# Fitting a nanobody to a nucleotidyltransferase domain

How do you grip a surface that is both greasy and charged? This site, on a bacterial polymerase beta nucleotidyltransferase domain-containing protein, mixes hydrophobic and aromatic side chains with acidic ones. A binder has to cover the oily parts without stranding polar groups away from water.

Every structure and outcome here is computed, with no binding experiment behind it.

Target: MKFDKAVLFGSYVAGRPEEYSDIDIGLFMDRLDDNVDYLKLMSSLYHVAMEIDVLIEPHLFIREEDKSGFGEEIEKKGVVIEENR

Starting nanobody: EVQLVESGGGLVQPGGSLRLSCAASGFTLRSIGAAWFRQAPGKEREGVSGINTFSGRTYYADSVKGRFTISSDNAKNTVYLQMNSLRPEDTAVYYCARPGGFRGPRLSEGWYDYWGKGTLVTVSS

Predicted starting complex, target first:
Amino acid sequence: MKFDKAVLFGSYVAGRPEEYSDIDIGLFMDRLDDNVDYLKLMSSLYHVAMEIDVLIEPHLFIREEDKSGFGEEIEKKGVVIEENR
Amino acid sequence: EVQLVESGGGLVQPGGSLRLSCAASGFTLRSIGAAWFRQAPGKEREGVSGINTFSGRTYYADSVKGRFTISSDNAKNTVYLQMNSLRPEDTAVYYCARPGGFRGPRLSEGWYDYWGKGTLVTVSS
Repeated sequence: MKFDKAVLFGSYVAGRPEEYSDIDIGLFMDRLDDNVDYLKLMSSLYHVAMEIDVLIEPHLFIREEDKSGFGEEIEKKGVVIEENR
Repeated sequence: EVQLVESGGGLVQPGGSLRLSCAASGFTLRSIGAAWFRQAPGKEREGVSGINTFSGRTYYADSVKGRFTISSDNAKNTVYLQMNSLRPEDTAVYYCARPGGFRGPRLSEGWYDYWGKGTLVTVSS
């Protein structure tokens, strides 16, 4: 895995207040690596997540693409569950 | 450079249909989420529909369920919104949006990093 931090954050499912909340896991890295097949990576992450709990949704945050600042906020305020230095 | 370009807006009678398209370009755009938002005059921008282009899962605001259908063509990196049974209250500028990274959709506008310029839909009674 090429990410350096995993964070648990809010599980609100936008636009569907009557649906069950997802368990959101944010996976952080600085930038894309052109040699990585990210769709295959995401397929593996979804497969592992659904085997643990169907409500888990992995999200890959690319810090250099964080135009909104939402990723920075989640990284600062979320519950860190794994961090590589 | 990432660009999202909406098209397909226009003037339509109540009960009519329109299909919006959002073509994405840009070497680094690889997100698996996409969504449509709309903003009527004098109102805040609101989520309309979202799609996870990886899983195919779709999401709709209650106000459009059963009338609007979101879909995607991954080979063309394009997302569509088929709008049927249009009403005057559907009049708005419609925007497509995508998150950075590889993240699914949400109907909260703060989730999104990339926005199109919008396409105007007018439903006149």

Residues are numbered sequentially along each chain, not by an antibody scheme. Each mutant alters the running best, initially the starting nanobody.

## Mutant 1

Problem: Does p.Phe102Tyr + p.Asp113Ala bring about stronger binding?

Solution: No, predicted binding weakens sharply. In the binder's CDR3 loop, Phe102 originally nestles among target Leu32, Tyr38, Met42 and Leu60, while Asp113 hydrogen-bonds to target Lys67 and Ser68. Alanine cannot make those side-chain bonds, but with no reliable pose, neither mutation can be singled out.

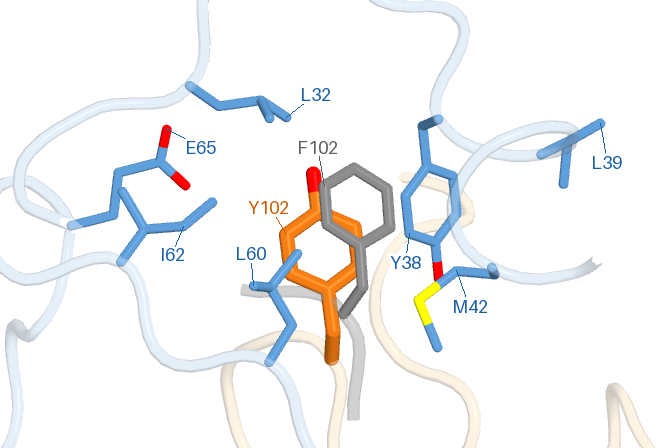
The p.Phe102Tyr site near target Tyr38, Met42 and Leu60, with the old side chain gray, the new orange and target residues blue. Throughout, dashed lines are the polar contacts of just the one model drawn; the text goes by what most predictions agree on, which may be fewer bonds.

## Mutant 2

Problem: How does p.Leu29Gln + p.Gly110His affect recognition of the target?

Solution: Predicted recognition improves, making this the running best. In CDR1, Leu29 has no lasting contact, whereas Gln29 rests on target Tyr38 and hydrogen-bonds to the backbone of Val36 and Tyr38, as its amide allows. In CDR3, His110 turns a glancing contact into a backbone hydrogen bond with target Ser68. Either could be responsible.

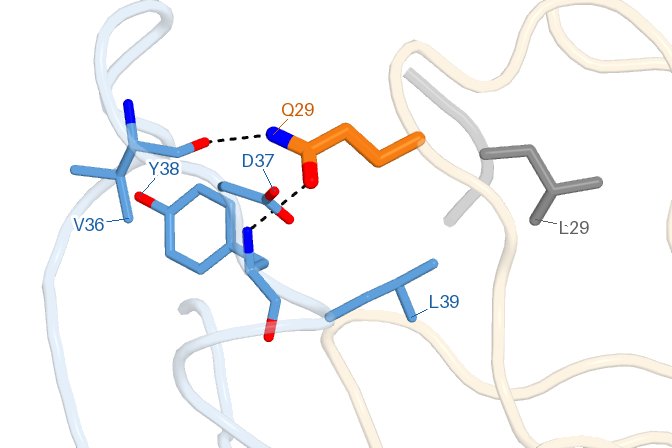
The p.Leu29Gln site beside target Val36 and Tyr38, with the old binder overlaid on the new pose.

## Mutant 3

Problem: If we make p.Arg30Gly + p.Phe54Thr, do we lose affinity?

Solution: No, we are predicted to gain it, and both mutations carry forward. Gly30 gives up arginine's contact with target Leu39, while CDR2's Thr54 touches target Ser43 and Tyr46 just as phenylalanine does. Binder Ile32 and Phe102 now reach Leu39, so trimming bulk may let the helix settle closer. His110 loses its hydrogen bond.

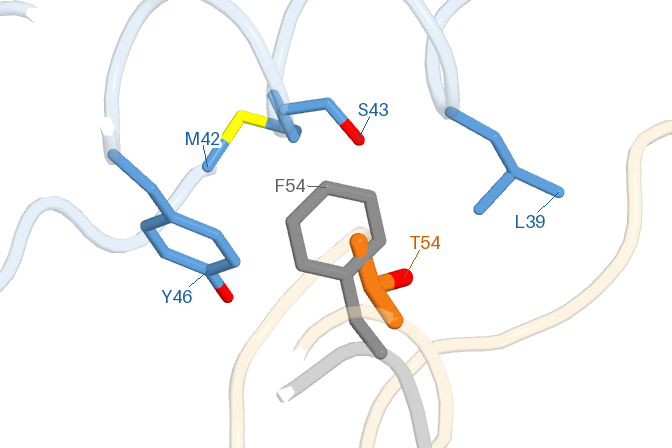
The p.Phe54Thr site beside target Ser43 and Tyr46.

## Mutant 4

Problem: Which direction does affinity move with p.Gly100Asn + p.Gly101Tyr?

Solution: Steeply downward, the prediction says, and no dependable pose emerges. In the running best, CDR3's Gly100 grazes target Leu60 and Glu65, and Gly101's backbone hydrogen-bonds to Glu65. Adding two side chains may crowd this stretch or distort its backbone.

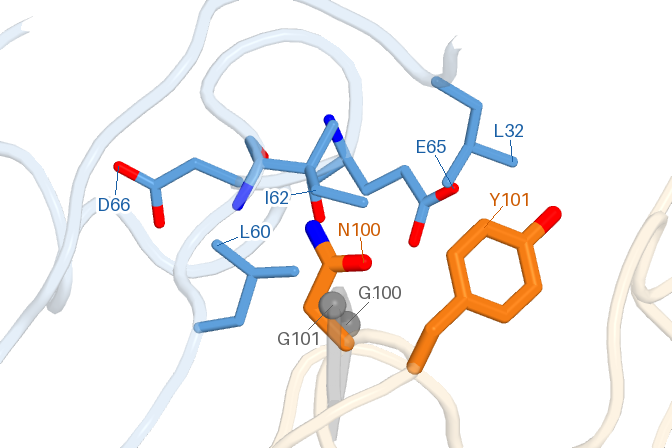
The p.Gly100Asn + p.Gly101Tyr mutant overlaid on the earlier pose, near target Leu60 and Glu65.

## Mutant 5

Problem: How does p.Trp111Asn rate as a modification?

Solution: Most likely neutral for predicted binding, so the running best stands. CDR3's Trp111 lies against target Phe9, His59 and Phe70; asparagine keeps only Phe70. The large ring seems dispensable, though new CDR2 contacts with target Tyr46 and Asp22 may compensate.

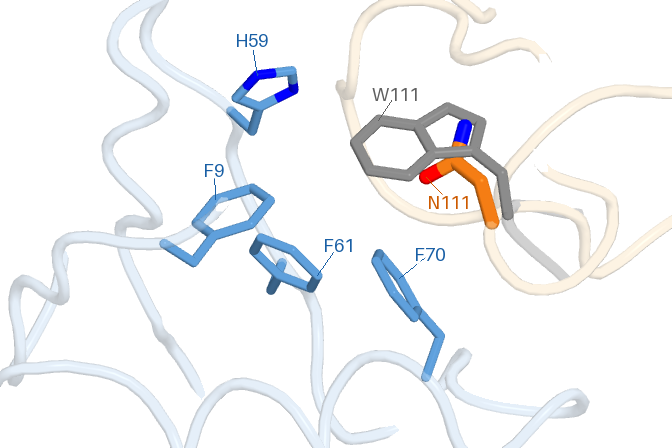
The p.Trp111Asn site among target Phe9, His59 and Phe70.

## Mutant 6

Problem: Does p.Asp113Ser + p.Tyr114Ser undermine what the running best does well?

Solution: Yes, it badly undermines predicted binding. Binder Asp113 hydrogen-bonds to target Ser68 and the backbone of Lys67 and Ser68, while Tyr114 leans on Lys67. Neither serine holds a contact, so CDR3 apparently loses its grip on this loop.

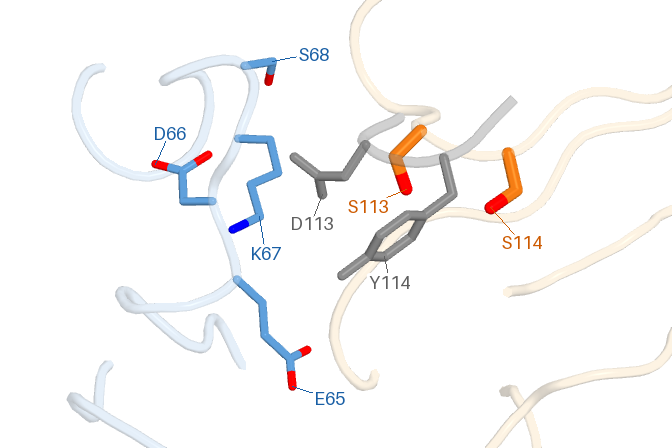
The p.Asp113Ser + p.Tyr114Ser sites beside target Lys67 and Ser68.

## Mutant 7

Problem: Does p.Arg103Tyr + p.Trp111Thr strengthen binding?

Solution: No, modelled binding is far weaker. CDR3's Tyr103 keeps arginine's contacts with target His59 and Phe61 and adds Phe70, while Thr111 retains only Phe70. The pose shifts, and binder Gln29 loses its hydrogen bonds. Since position 111 tolerates asparagine, suspicion falls on Tyr103, although threonine is untested alone.

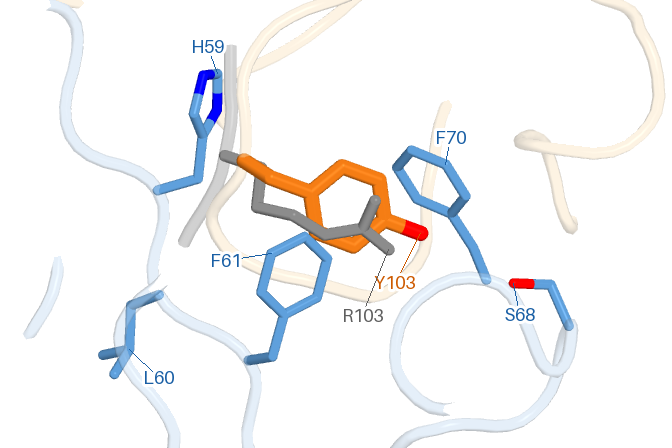
The p.Arg103Tyr site near target His59, Phe61 and Phe70.

## Mutant 8

Problem: What does p.Gly100Ala do to recognition?

Solution: Predicted recognition looks essentially the same, and glycine stays. Alanine's methyl rests against target Glu65, which glycine only brushes. There seems to be room for a small side chain, but little reward.

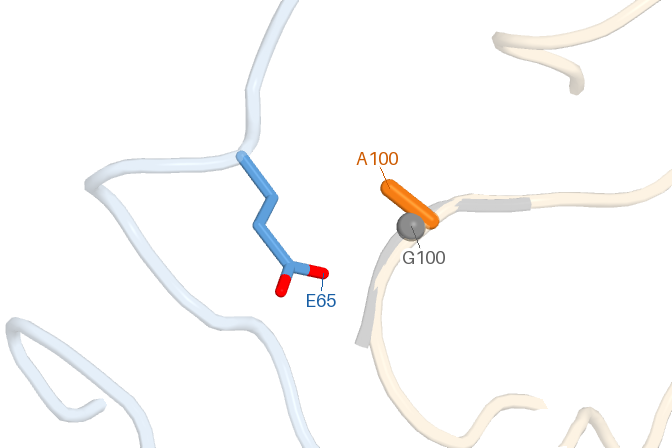
The p.Gly100Ala site beside target Glu65.

## Mutant 9

Problem: If we make p.Arg103Tyr + p.Tyr112Trp, do we lose affinity?

Solution: Yes, computed affinity plunges, and no trustworthy pose remains. Binder Tyr112 only skims target Ser68 beforehand, whereas Arg103 lies along target His59 and Phe61. This second setback with Tyr103 suggests a rigid ring substitutes poorly for flexible, charged arginine, but Trp112 could also contribute.

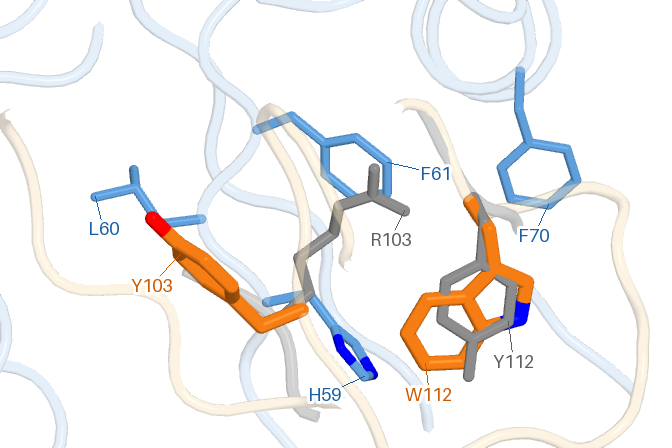
The p.Arg103Tyr + p.Tyr112Trp mutant overlaid on the earlier pose, near target His59 and Phe61.

## Mutant 10

Problem: Which way does affinity move with p.Gln29Ser + p.Phe102Tyr?

Solution: Downward, by prediction. Serine appears too short for glutamine's bonds to the backbone of target Val36 and Tyr38. Tyr102 keeps all of phenylalanine's contacts, including the backbone hydrogen bond with target Leu60. That points toward position 29, though a hydroxyl in greasy surroundings may also carry a cost.

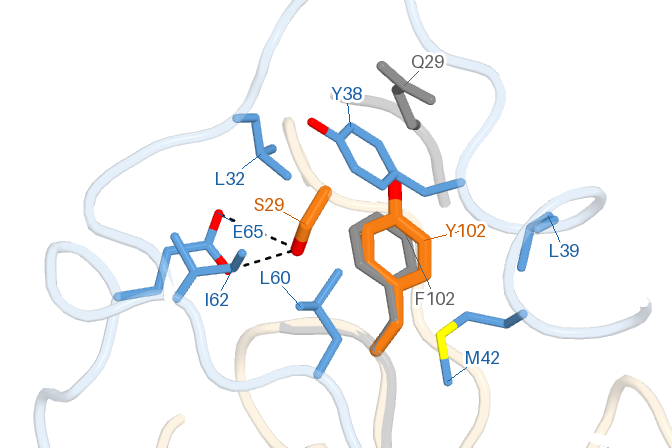
The p.Gln29Ser + p.Phe102Tyr mutant near target Tyr38, Met42 and Leu60.

## Mutant 11

Problem: How should we rate p.Asp113Ser?

Solution: Most likely very harmful to predicted binding. Serine relieves a like-charge pairing with target Asp66 but forfeits the hydrogen bonds to Lys67 and Ser68. Binder Gln29's bonds vanish too. This isolated mutation suggests aspartate's bonding outweighs its repulsion.

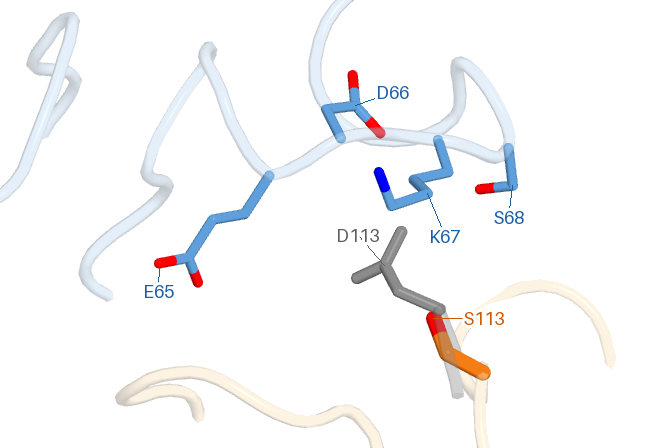
The p.Asp113Ser site beside target Asp66, Lys67 and Ser68.

## Mutant 12

Problem: Does p.Ile32Gly + p.Gly100Tyr undermine the running best?

Solution: Yes, severely, according to the prediction. Glycine removes CDR1's hydrophobic contact with target Leu39 and Met42. Tyr100 reaches target Ile62 and Glu65, but neighbouring binder Gly101 loses its bond to Glu65. Lost packing and local crowding are both plausible causes.

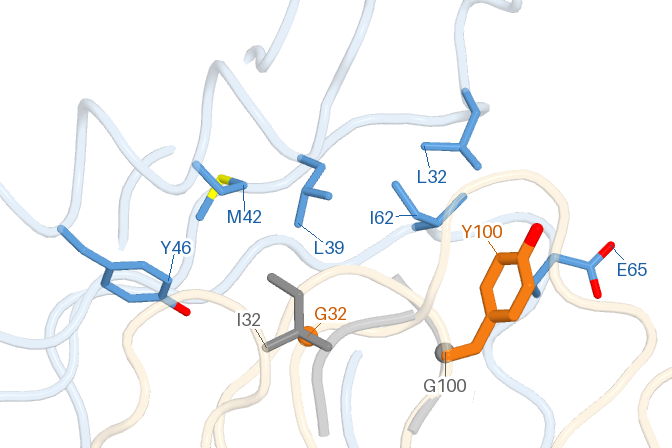
The p.Ile32Gly + p.Gly100Tyr sites near target Leu39, Met42, Ile62 and Glu65.

## Mutant 13

Problem: Does p.Arg106Phe + p.Tyr112Ser bring about stronger binding?

Solution: No, expected binding is much weaker, with no convincing pose. CDR3's Arg106 forms salt bridges with target Asp24 and Glu57 and hydrogen-bonds to His59; phenylalanine can do neither. That is the likelier cause, though Tyr112, despite scarcely meeting the target, might support the loop.

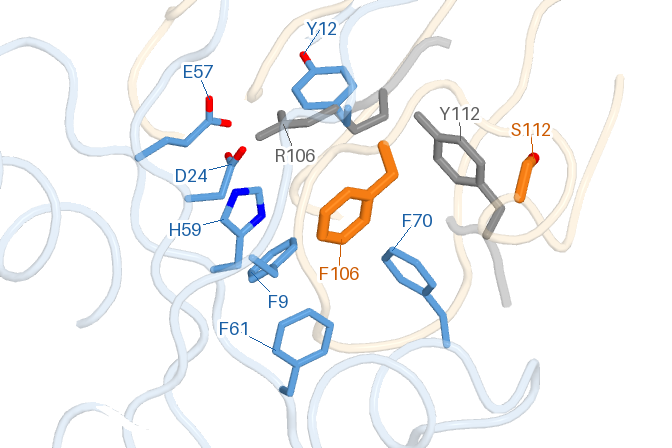
The p.Arg106Phe + p.Tyr112Ser mutant near target Asp24, Glu57 and His59.

## Mutant 14

Problem: How does p.Tyr114Leu affect recognition?

Solution: Predicted recognition suffers. Tyrosine lies against target Lys67, whereas leucine finds no stable contact. A broad aromatic face probably suits lysine's long side chain better than a shorter, branched group does.

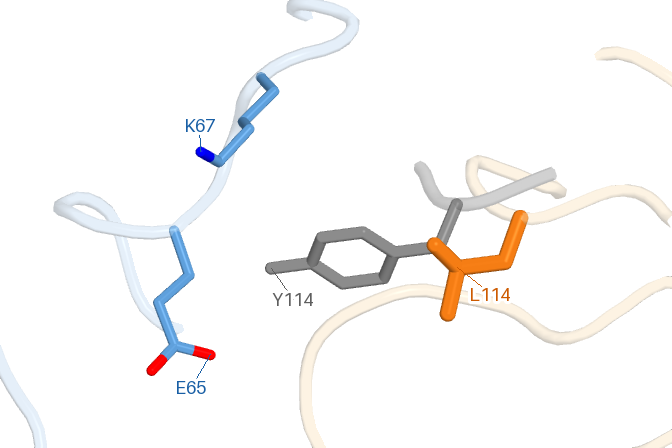
The p.Tyr114Leu site near target Glu65 and Lys67.

## Mutant 15

Problem: If we make p.Phe27Arg, do we lose affinity?

Solution: No, the prediction is a gain, giving a new running best. CDR1's Phe27 has no lasting target contact, but arginine forms a salt bridge with target Glu65. Framework Glu1 also pairs with target Lys67. Complementary charges at the rim plausibly explain the improvement.

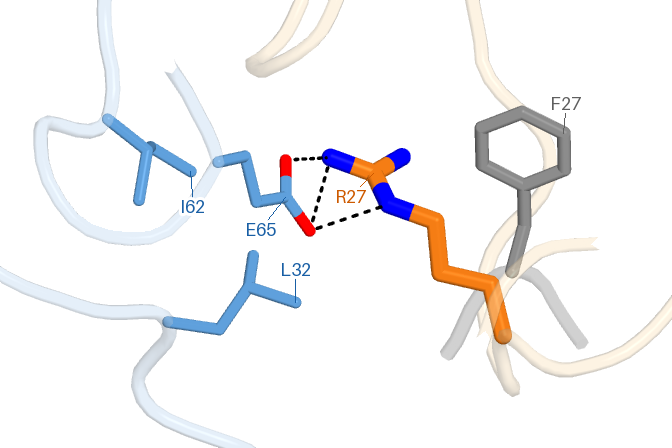
The p.Phe27Arg site near target Leu32, Ile62 and Glu65.

## Mutant 16

Problem: Which direction does affinity move with p.Asp113Gly?

Solution: Far downward, as modelled. Glycine merely brushes target Lys67 and Ser68, where aspartate hydrogen-bonds, and binder Glu1 and Gln29 lose their polar links. As with serine, removing the carboxylate seems to loosen distant contacts.

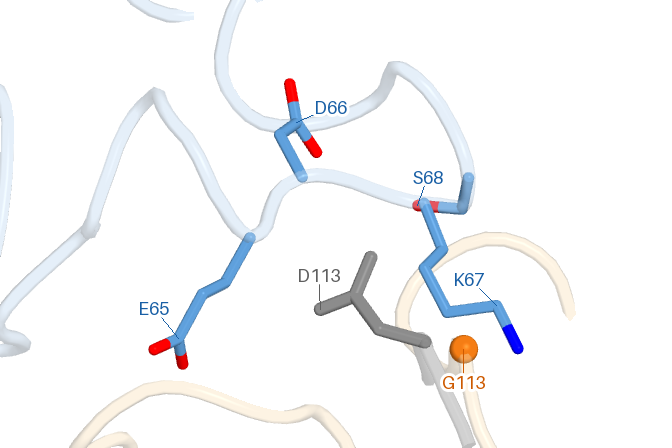
The p.Asp113Gly site beside target Asp66, Lys67 and Ser68.

## What this target wants

The overall best is mutant 15, carrying p.Phe27Arg + p.Leu29Gln + p.Arg30Gly + p.Phe54Thr + p.Gly110His. Its interface is confidently modelled, and its predicted binding far exceeds the starting nanobody's.

Final nanobody: EVQLVESGGGLVQPGGSLRLSCAASGRTQGSIGAAWFRQAPGKEREGVSGINTTSGRTYYADSVKGRFTISSDNAKNTVYLQMNSLRPEDTAVYYCARPGGFRGPRLSEHWYDYWGKGTLVTVSS

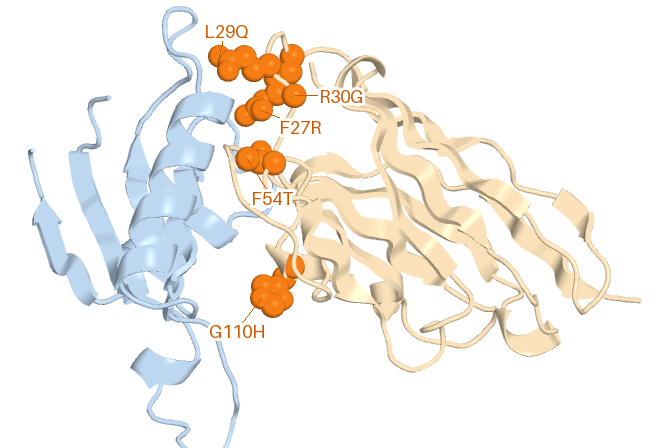
The final complex, with the target pale blue, the binder pale orange and side chains differing from the start as orange spheres.

Single mutations give the firmest guidance. The predictions favor aspartate at binder position 113 to hydrogen-bond with the target's Lys67–Ser68 loop, tyrosine at 114 against Lys67, and arginine at 27 opposite Glu65.

Paired mutations suggest keeping binder Gln29 for the target's backbone, Ile32 and Phe102 for its hydrophobic patch, Arg103 along its strand, and Arg106 for its acidic cluster. Small residues suit binder positions 30 and 54, at least together, while 111 tolerates asparagine.

The predictions discourage bulk at binder positions 100 and 101, rings in place of the two CDR3 arginines, and above all, stripping away Asp113 merely because a like charge sits nearby.